Student: The target is a DUF5626 domain-containing protein from Levilactobacillus brevis.

Target sequence: MAHSSALSWSASYTIVTSGNKIKNVSNIKVSTRLGAITKKYMVKDSASKVTLHLTRSIGAVKYQAALSAHMQKGKLYVTFT

Starting minibinder: MSGSVTFPFDEKTLEKINKFIAKEQGEEPPKPANPDEKVYKLKIIAPPGGSKEDQKKAIAAQIEAQAKAEE

Folding the sequences together gives this model.
């Protein structure tokens, strides 16, 4: 089985915040070394949280992932799943 | 199954990451449009599978490299 880097993928986006509120999300980019990104969409979970959802297909196999950003108490928390 | 890694970013570290990511993507470093606003660029390079500990190590290494590259 091939190691790590061939299965790597990346996601990025830009957030504008004011206090604990997310005002804007832009520059959404997703890439993968193998396969293709077959679905990507941003969800505003709350005024303070957004989540980028994506599906990556490698052959017939689909992989789902999410990258969330959450403002709490003036700090940005990032969750990858 | 999926796993999650949550880590807080302080403003100074995020600022360094903003510059690194913008430069890597061939973009201008972000500037807030208003004085009460902040701009954060986020980029996660997902390692293939692995434990939560492996993902934490990979993310920490990315942050350190991004901050170091902008000095």

All structures and binding outcomes here are predictions, with no experimental measurement behind them.

What happens with A to I at position 46 of the binder?

Tutor: Predicted affinity is essentially unchanged, so the starting design remains the running best. A46 lies in the binder's second strand, making a backbone hydrogen bond with target W9 and resting against it. Isoleucine keeps both interactions and also reaches target F80, but the extra hydrophobic contact brings no evident gain.

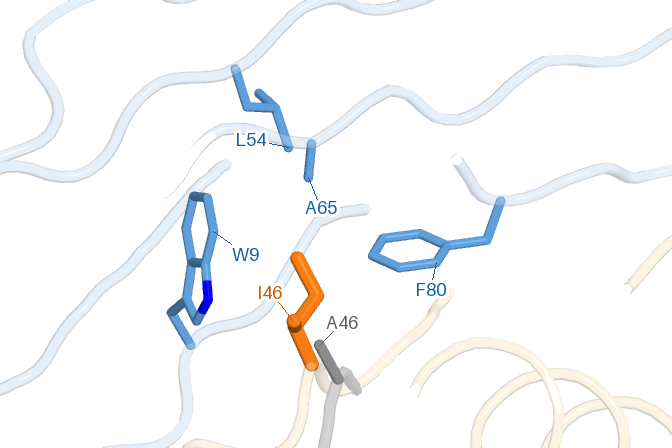
Position 46 as A (old, gray) and I (new, orange), with target W9, L54, A65 and F80 in blue. In every panel, a dashed line is a polar contact in that particular model; the text follows the consensus of the predictions, so the two can differ.

Student: What about G to N at position 3 with Y to D at position 40?

Tutor: This mutant comes out far behind in the prediction, and no reliable bound arrangement emerges. G3, in a loop, only grazes the target. Y40, in the second strand, pairs its backbone with target I15 and lies against target T17 and L76. Trading that ring for a small, charged group is the likelier cause, though the swaps are not separated.

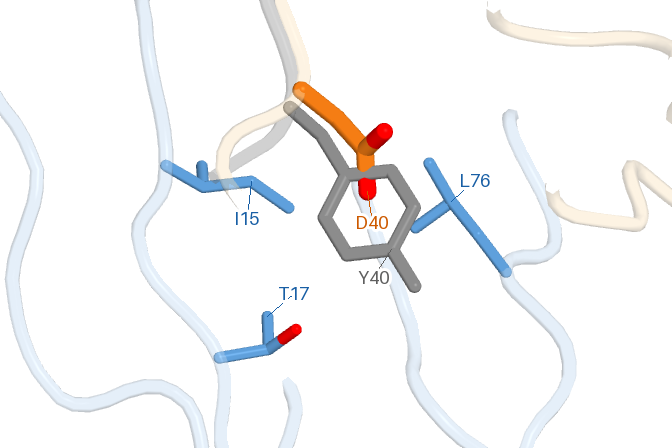
Y to D at position 40, with target I15, T17 and L76.

Student: And F to Y at position 7?

Tutor: By the model, it is less likely to bind. F7, in the first strand, has both a backbone hydrogen bond and a side-chain contact with target V78. Tyrosine keeps only the backbone bond, and hydrogen bonds from elsewhere in the binder to target S12 and T14 disappear. The added hydroxyl may be unwelcome in these nonpolar surroundings.

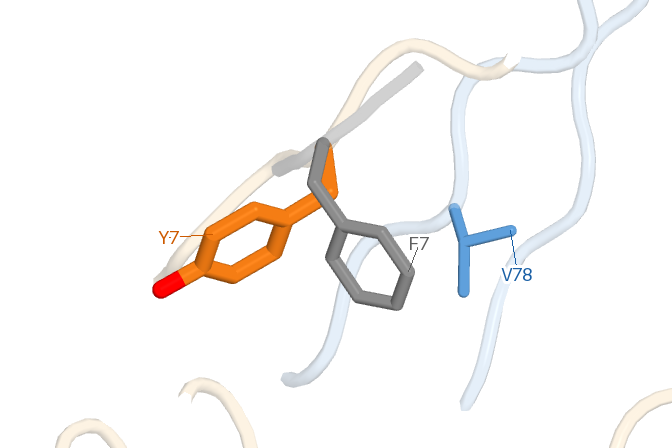
F to Y at position 7, with target V78.

Student: How does E to D at position 37 fare?

Tutor: Predicted affinity falls. E37 sits in the loop before the second strand, touching target V16. Aspartate keeps that contact and forms a salt bridge with target K23, but binder D36 loses its hydrogen bond to target S18, as does binder Q25 to target S12. The shorter side chain may gain its bridge at the expense of its neighbors' fit.

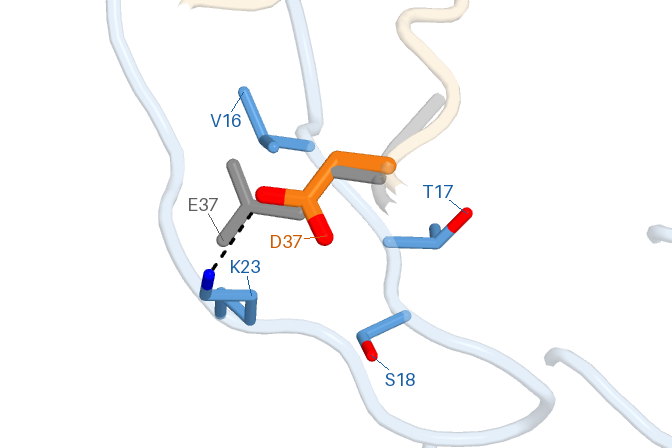
E to D at position 37, with target V16, T17, S18 and K23.

Student: Suppose we combine V to I at position 5 and Q to E at position 25.

Tutor: That mutant comes out ahead in the prediction and becomes the running best. V5 only brushes the target, whereas I5 extends the first strand's backbone pairing to target F80 and leans on that residue. Binder K56 now meets target F80 too, although binder F7 loses its side-chain contact with target V78. In the first helix, E25 gives up the contacts Q25 had with target S12 and K29. Better packing around target F80 is a plausible explanation, but neither swap can be credited alone.

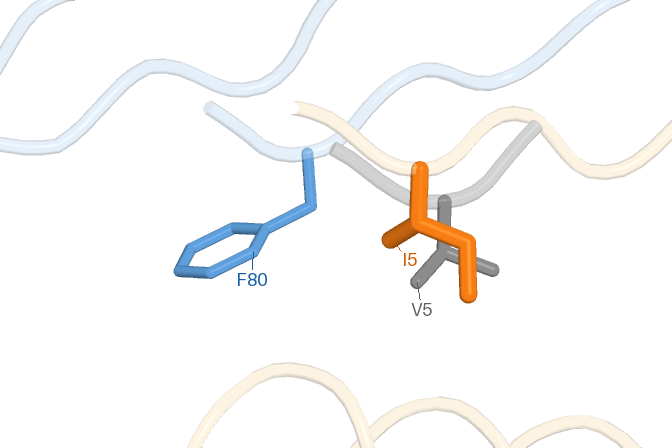
V to I at position 5, with target F80.

Student: From there, what do E to N at position 25 and L to A at position 42 do?

Tutor: The mutant is far inferior by the score, and the model cannot place it with confidence. E25 has no lasting contact to lose. L42 pairs its backbone with target Y13 and nestles among target Y13, L76 and V78. Alanine would probably leave a hollow in that hydrophobic patch, which makes it the main suspect.

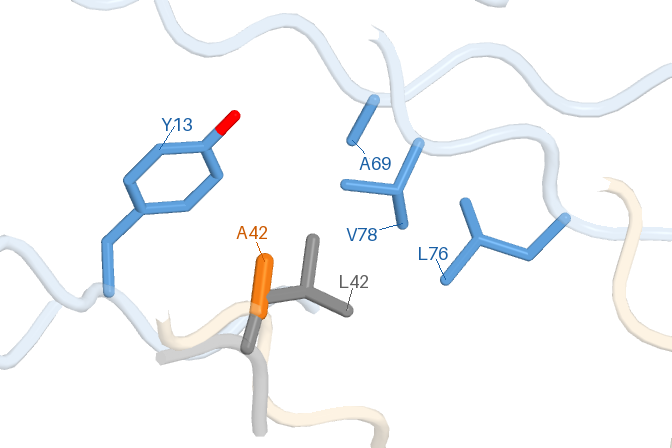
L to A at position 42, with target Y13, A69, L76 and V78.

Student: What about V to D at position 39?

Tutor: It comes out behind in the prediction. Either residue only skims target T14, I15 and V16, so the contacts do not explain the drop. Valine generally favors strands and aspartate does not, so the binder's second strand may become less stable.

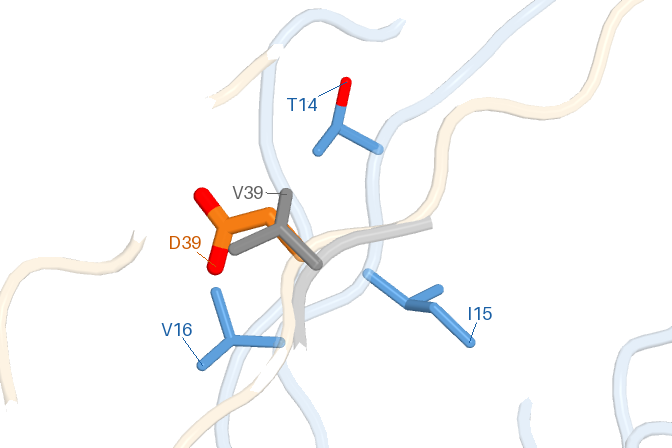
V to D at position 39, with target T14, I15 and V16.

Student: And P to V at position 8 with P to Y at position 30?

Tutor: Together they make binding less likely, by the model. P8, in the first strand, rests on target Y77, and valine keeps that contact while adding target K75. Loop position 30 has no persistent target contact either way. Losing proline's rigidity at either site could matter, but the contacts offer no clear cause.

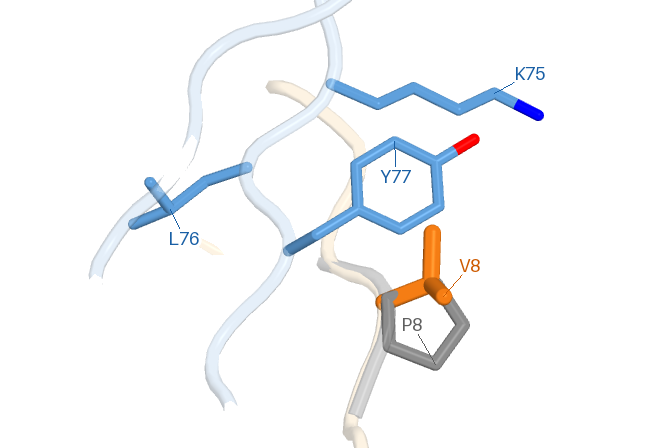
P to V at position 8, with target K75, L76 and Y77.

Student: How about E to K at position 27 with K to Q at position 38?

Tutor: Predicted affinity holds about level, and the running best stands. Loop residue E27 has no stable contact in this design, and lysine there brings a positive charge near target K29. In the second strand, Q38 keeps the backbone pairing with target T17 and adds a side-chain hydrogen bond to it. The effects may cancel, or both may be small.

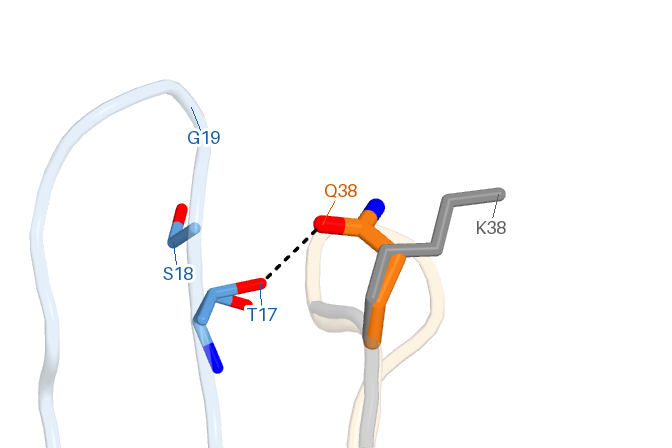
K to Q at position 38, with target T17, S18 and G19.

Student: What does K to L at position 41 do?

Tutor: It ties by the score and is not carried forward. Both side chains lie against target T14 from the second strand, which suggests that the positive charge is dispensable here.

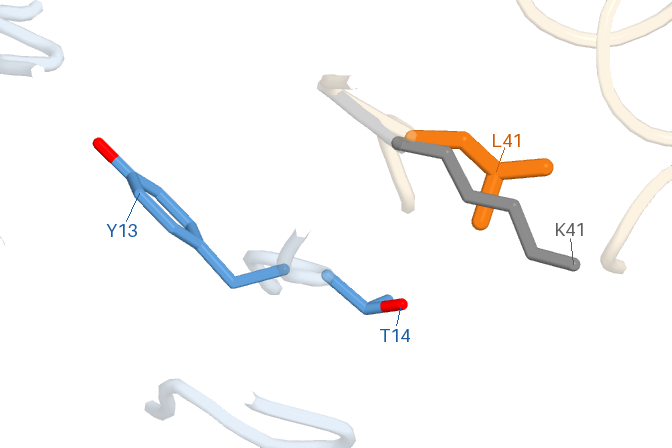
K to L at position 41, with target Y13 and T14.

Student: And P to Q at position 48?

Tutor: Predicted affinity rises, giving a new running best. P48, in the loop after the second strand, touches target S8 and bonds through its backbone to target R56. Glutamine keeps these and adds backbone pairing with target L7, contacts with target L7 and L34, and hydrogen bonds to target T32 and the backbones of target W9 and L34. Unlike proline, it has a backbone NH and a side-chain amide, which probably suit the polar groups available here.

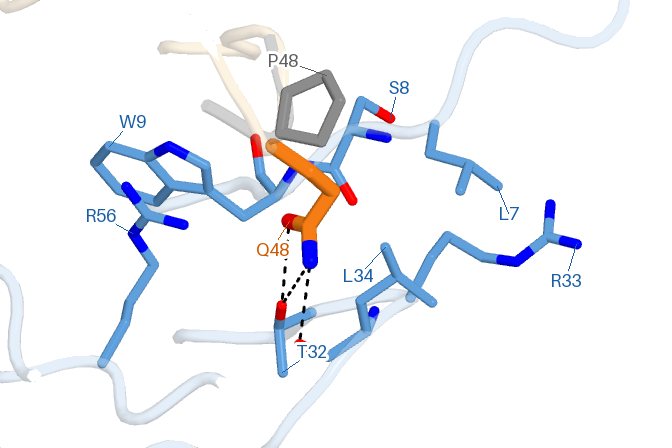
P to Q at position 48, with target L7, S8, W9, T32, L34 and R56.

Student: What happens with F to I at position 7 and K to A at position 41?

Tutor: Predicted affinity falls sharply. I7 retains the backbone bond to target V78, and position 41 hardly meets the target before or after, so the contacts leave this unexplained. The phenyl ring may support the binder's own fold, though a cost from alanine cannot be excluded.

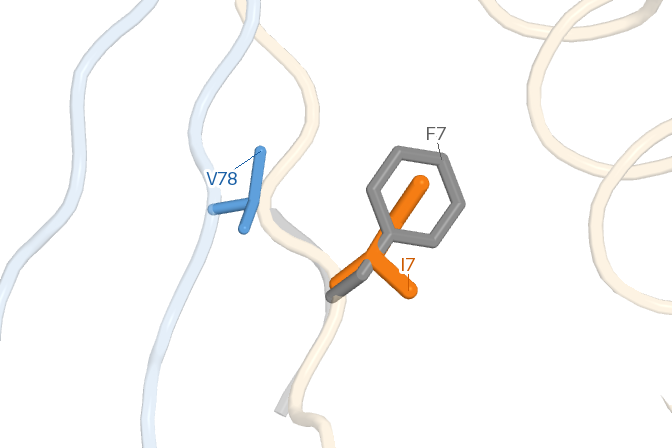
F to I at position 7, with target V78.

Student: And F to Y at position 7 with L to Y at position 42?

Tutor: By the model, this mutant is much less likely to bind. Position 7 keeps its backbone pairing. Y42 still meets target Y13 and V78, loses target L76, and reaches target L67, S68 and the backbone of T79. Its larger, polar ring may fit the patch poorly, but Y7 was already unfavorable alone, so the blame is uncertain.

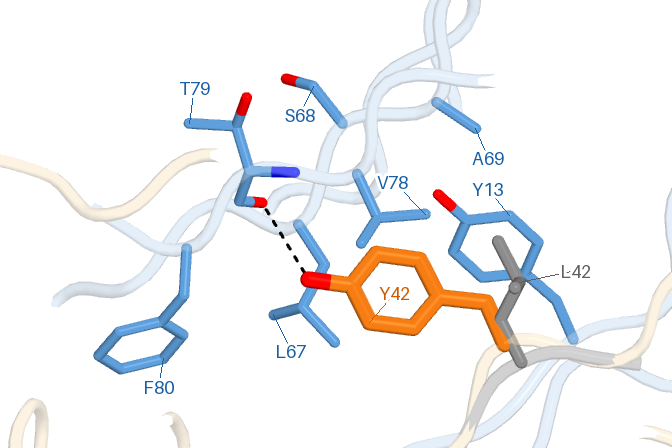
L to Y at position 42, with target Y13, L67, S68, V78 and T79.

Student: What about T to S at position 6?

Tutor: The prediction shows no real difference, so T6 stays. Both residues hydrogen-bond from the first strand to target T79, while the side-chain packing shifts from target Y77 to T79. The shared hydroxyl may be enough here.

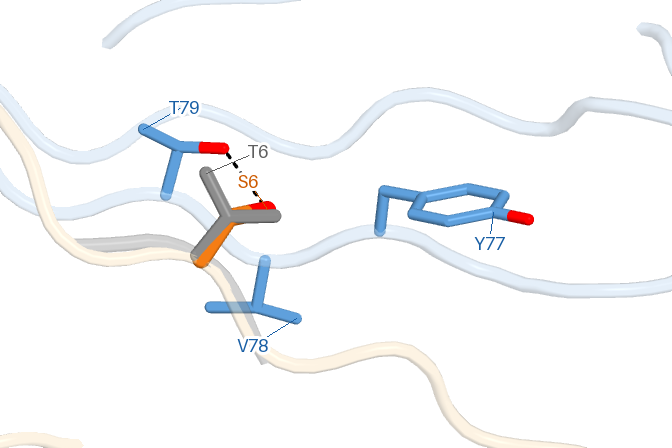
T to S at position 6, with target Y77, V78 and T79.

Student: How does F to Y at position 7 fare with E to L at position 37?

Tutor: It lands far behind in the prediction. Y7 again keeps its backbone bond. In the running best, E37 forms a salt bridge with target K23, which leucine cannot do. L37 touches target V16 and S18, and binder D36 loses its hydrogen bond to that serine. Disturbing this polar loop probably adds to the cost of Y7.

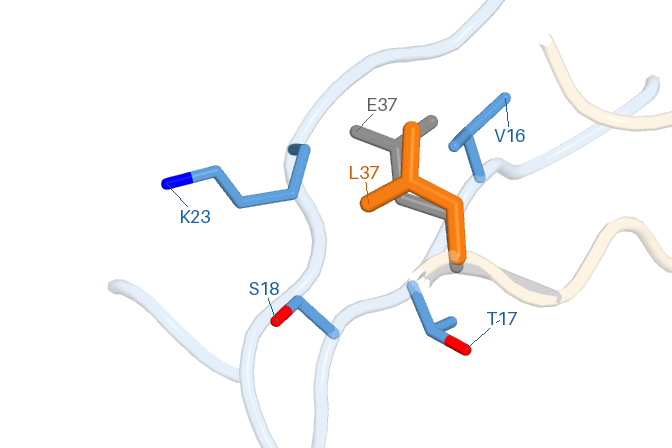
E to L at position 37, with target V16, T17, S18 and K23.

Student: And I to Y at position 59?

Tutor: That swap is inferior by the score. I59, in the second helix, rests against target F80. Tyrosine also reaches target L67 and V78, but binder I44 loses its contact with L67. The larger ring seems to displace a neighbor in an already filled space.

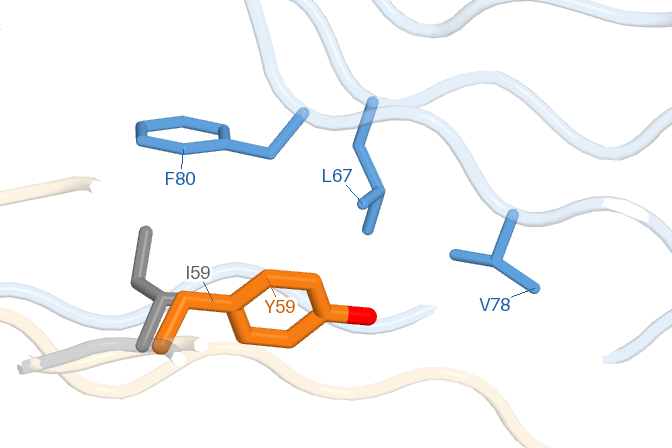
I to Y at position 59, with target L67, V78 and F80.

Student: What does Y to L at position 40 do?

Tutor: Predicted affinity falls a long way. Leucine keeps the backbone pairing and contact with target I15 but no longer covers target T17, and binder L42 loses touch with target L76. This swap stands alone and fits the earlier aspartate result: the site appears to need tyrosine's broad ring, and hydrophobicity alone is insufficient.

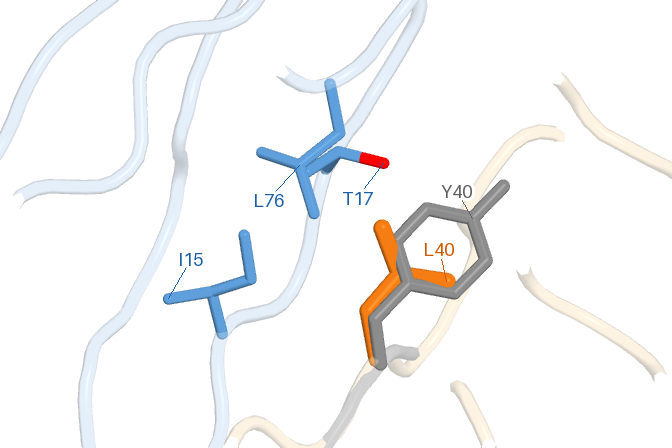
Y to L at position 40, with target I15, T17 and L76.

Student: And F to L at position 9?

Tutor: This mutant is superior by the score and becomes the running best. Like phenylalanine, L9 in the first strand pairs its backbone with target L76 and touches target V78. Binder I44 loses some contact with target A11, so the contacts do not account for the gain. A smaller, more flexible hydrophobic side chain may simply fit more easily.

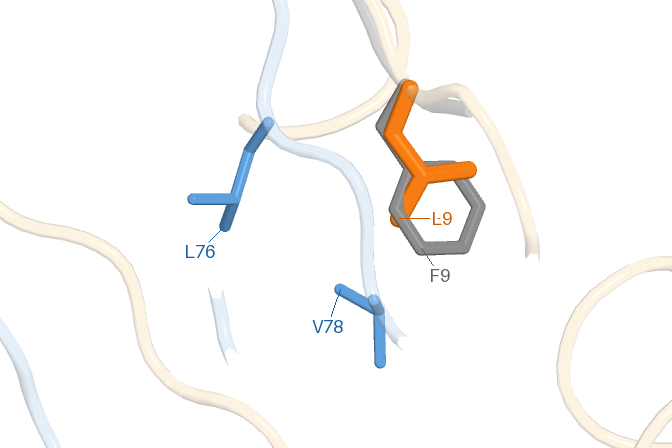
F to L at position 9, with target L76 and V78.

Student: What about P to K at position 8 with L to A at position 14?

Tutor: The pair comes out behind in the prediction. K8 keeps the contact with target Y77 and adds target K75, a like charge. In the first helix, L14 leans on target L76, which alanine no longer reaches, and nearby contacts rearrange. Lost packing or lost proline rigidity could each contribute.

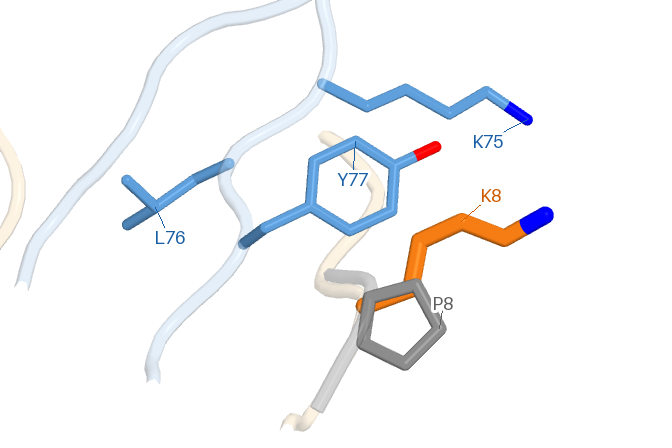
P to K at position 8, with target K75, L76 and Y77.

Student: Which design is best overall?

Tutor: The one carrying V to I at position 5, F to L at position 9, Q to E at position 25 and P to Q at position 48. It comes out far ahead of the start in the prediction, with a confidently modelled interface.

Final sequence: MSGSITFPLDEKTLEKINKFIAKEEGEEPPKPANPDEKVYKLKIIAPQGGSKEDQKKAIAAQIEAQAKAEE

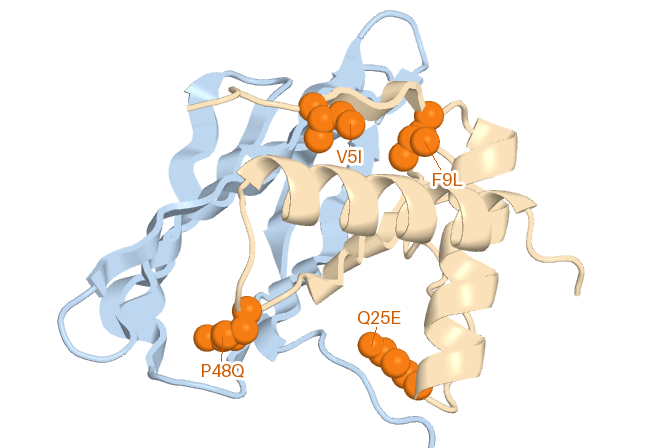
The final complex, with the target pale blue, the binder pale orange and side chains that differ from the start as orange spheres.

Student: So what does this target want from a binder?

Tutor: The predictions favor backbone pairing along its exposed strands: binder positions 5, 7 and 9 against target F80, V78 and L76, and positions 38 to 46 against the stretch from target T17 to W9. Between these strands they favor closely fitted hydrophobic side chains, with leucine at 9 and 42 and isoleucine at 5, 44 and 59. Tyrosine at 40 and phenylalanine at 7 appear worth keeping.

At the ends, the predictions favor polar residues: glutamine at 48 near target T32 and L34, and D36 and E37 near target S18 and K23. Positions 6, 41 and 46 tolerate the single swaps tried.

They argue against aspartate at 37, 39 or 40, tyrosine at 7 or 59 and leucine at 40. From paired swaps only, they also discourage resizing L42, shrinking L14 or replacing P8. Extra contacts alone do not raise predicted affinity, especially when they unsettle a neighbor.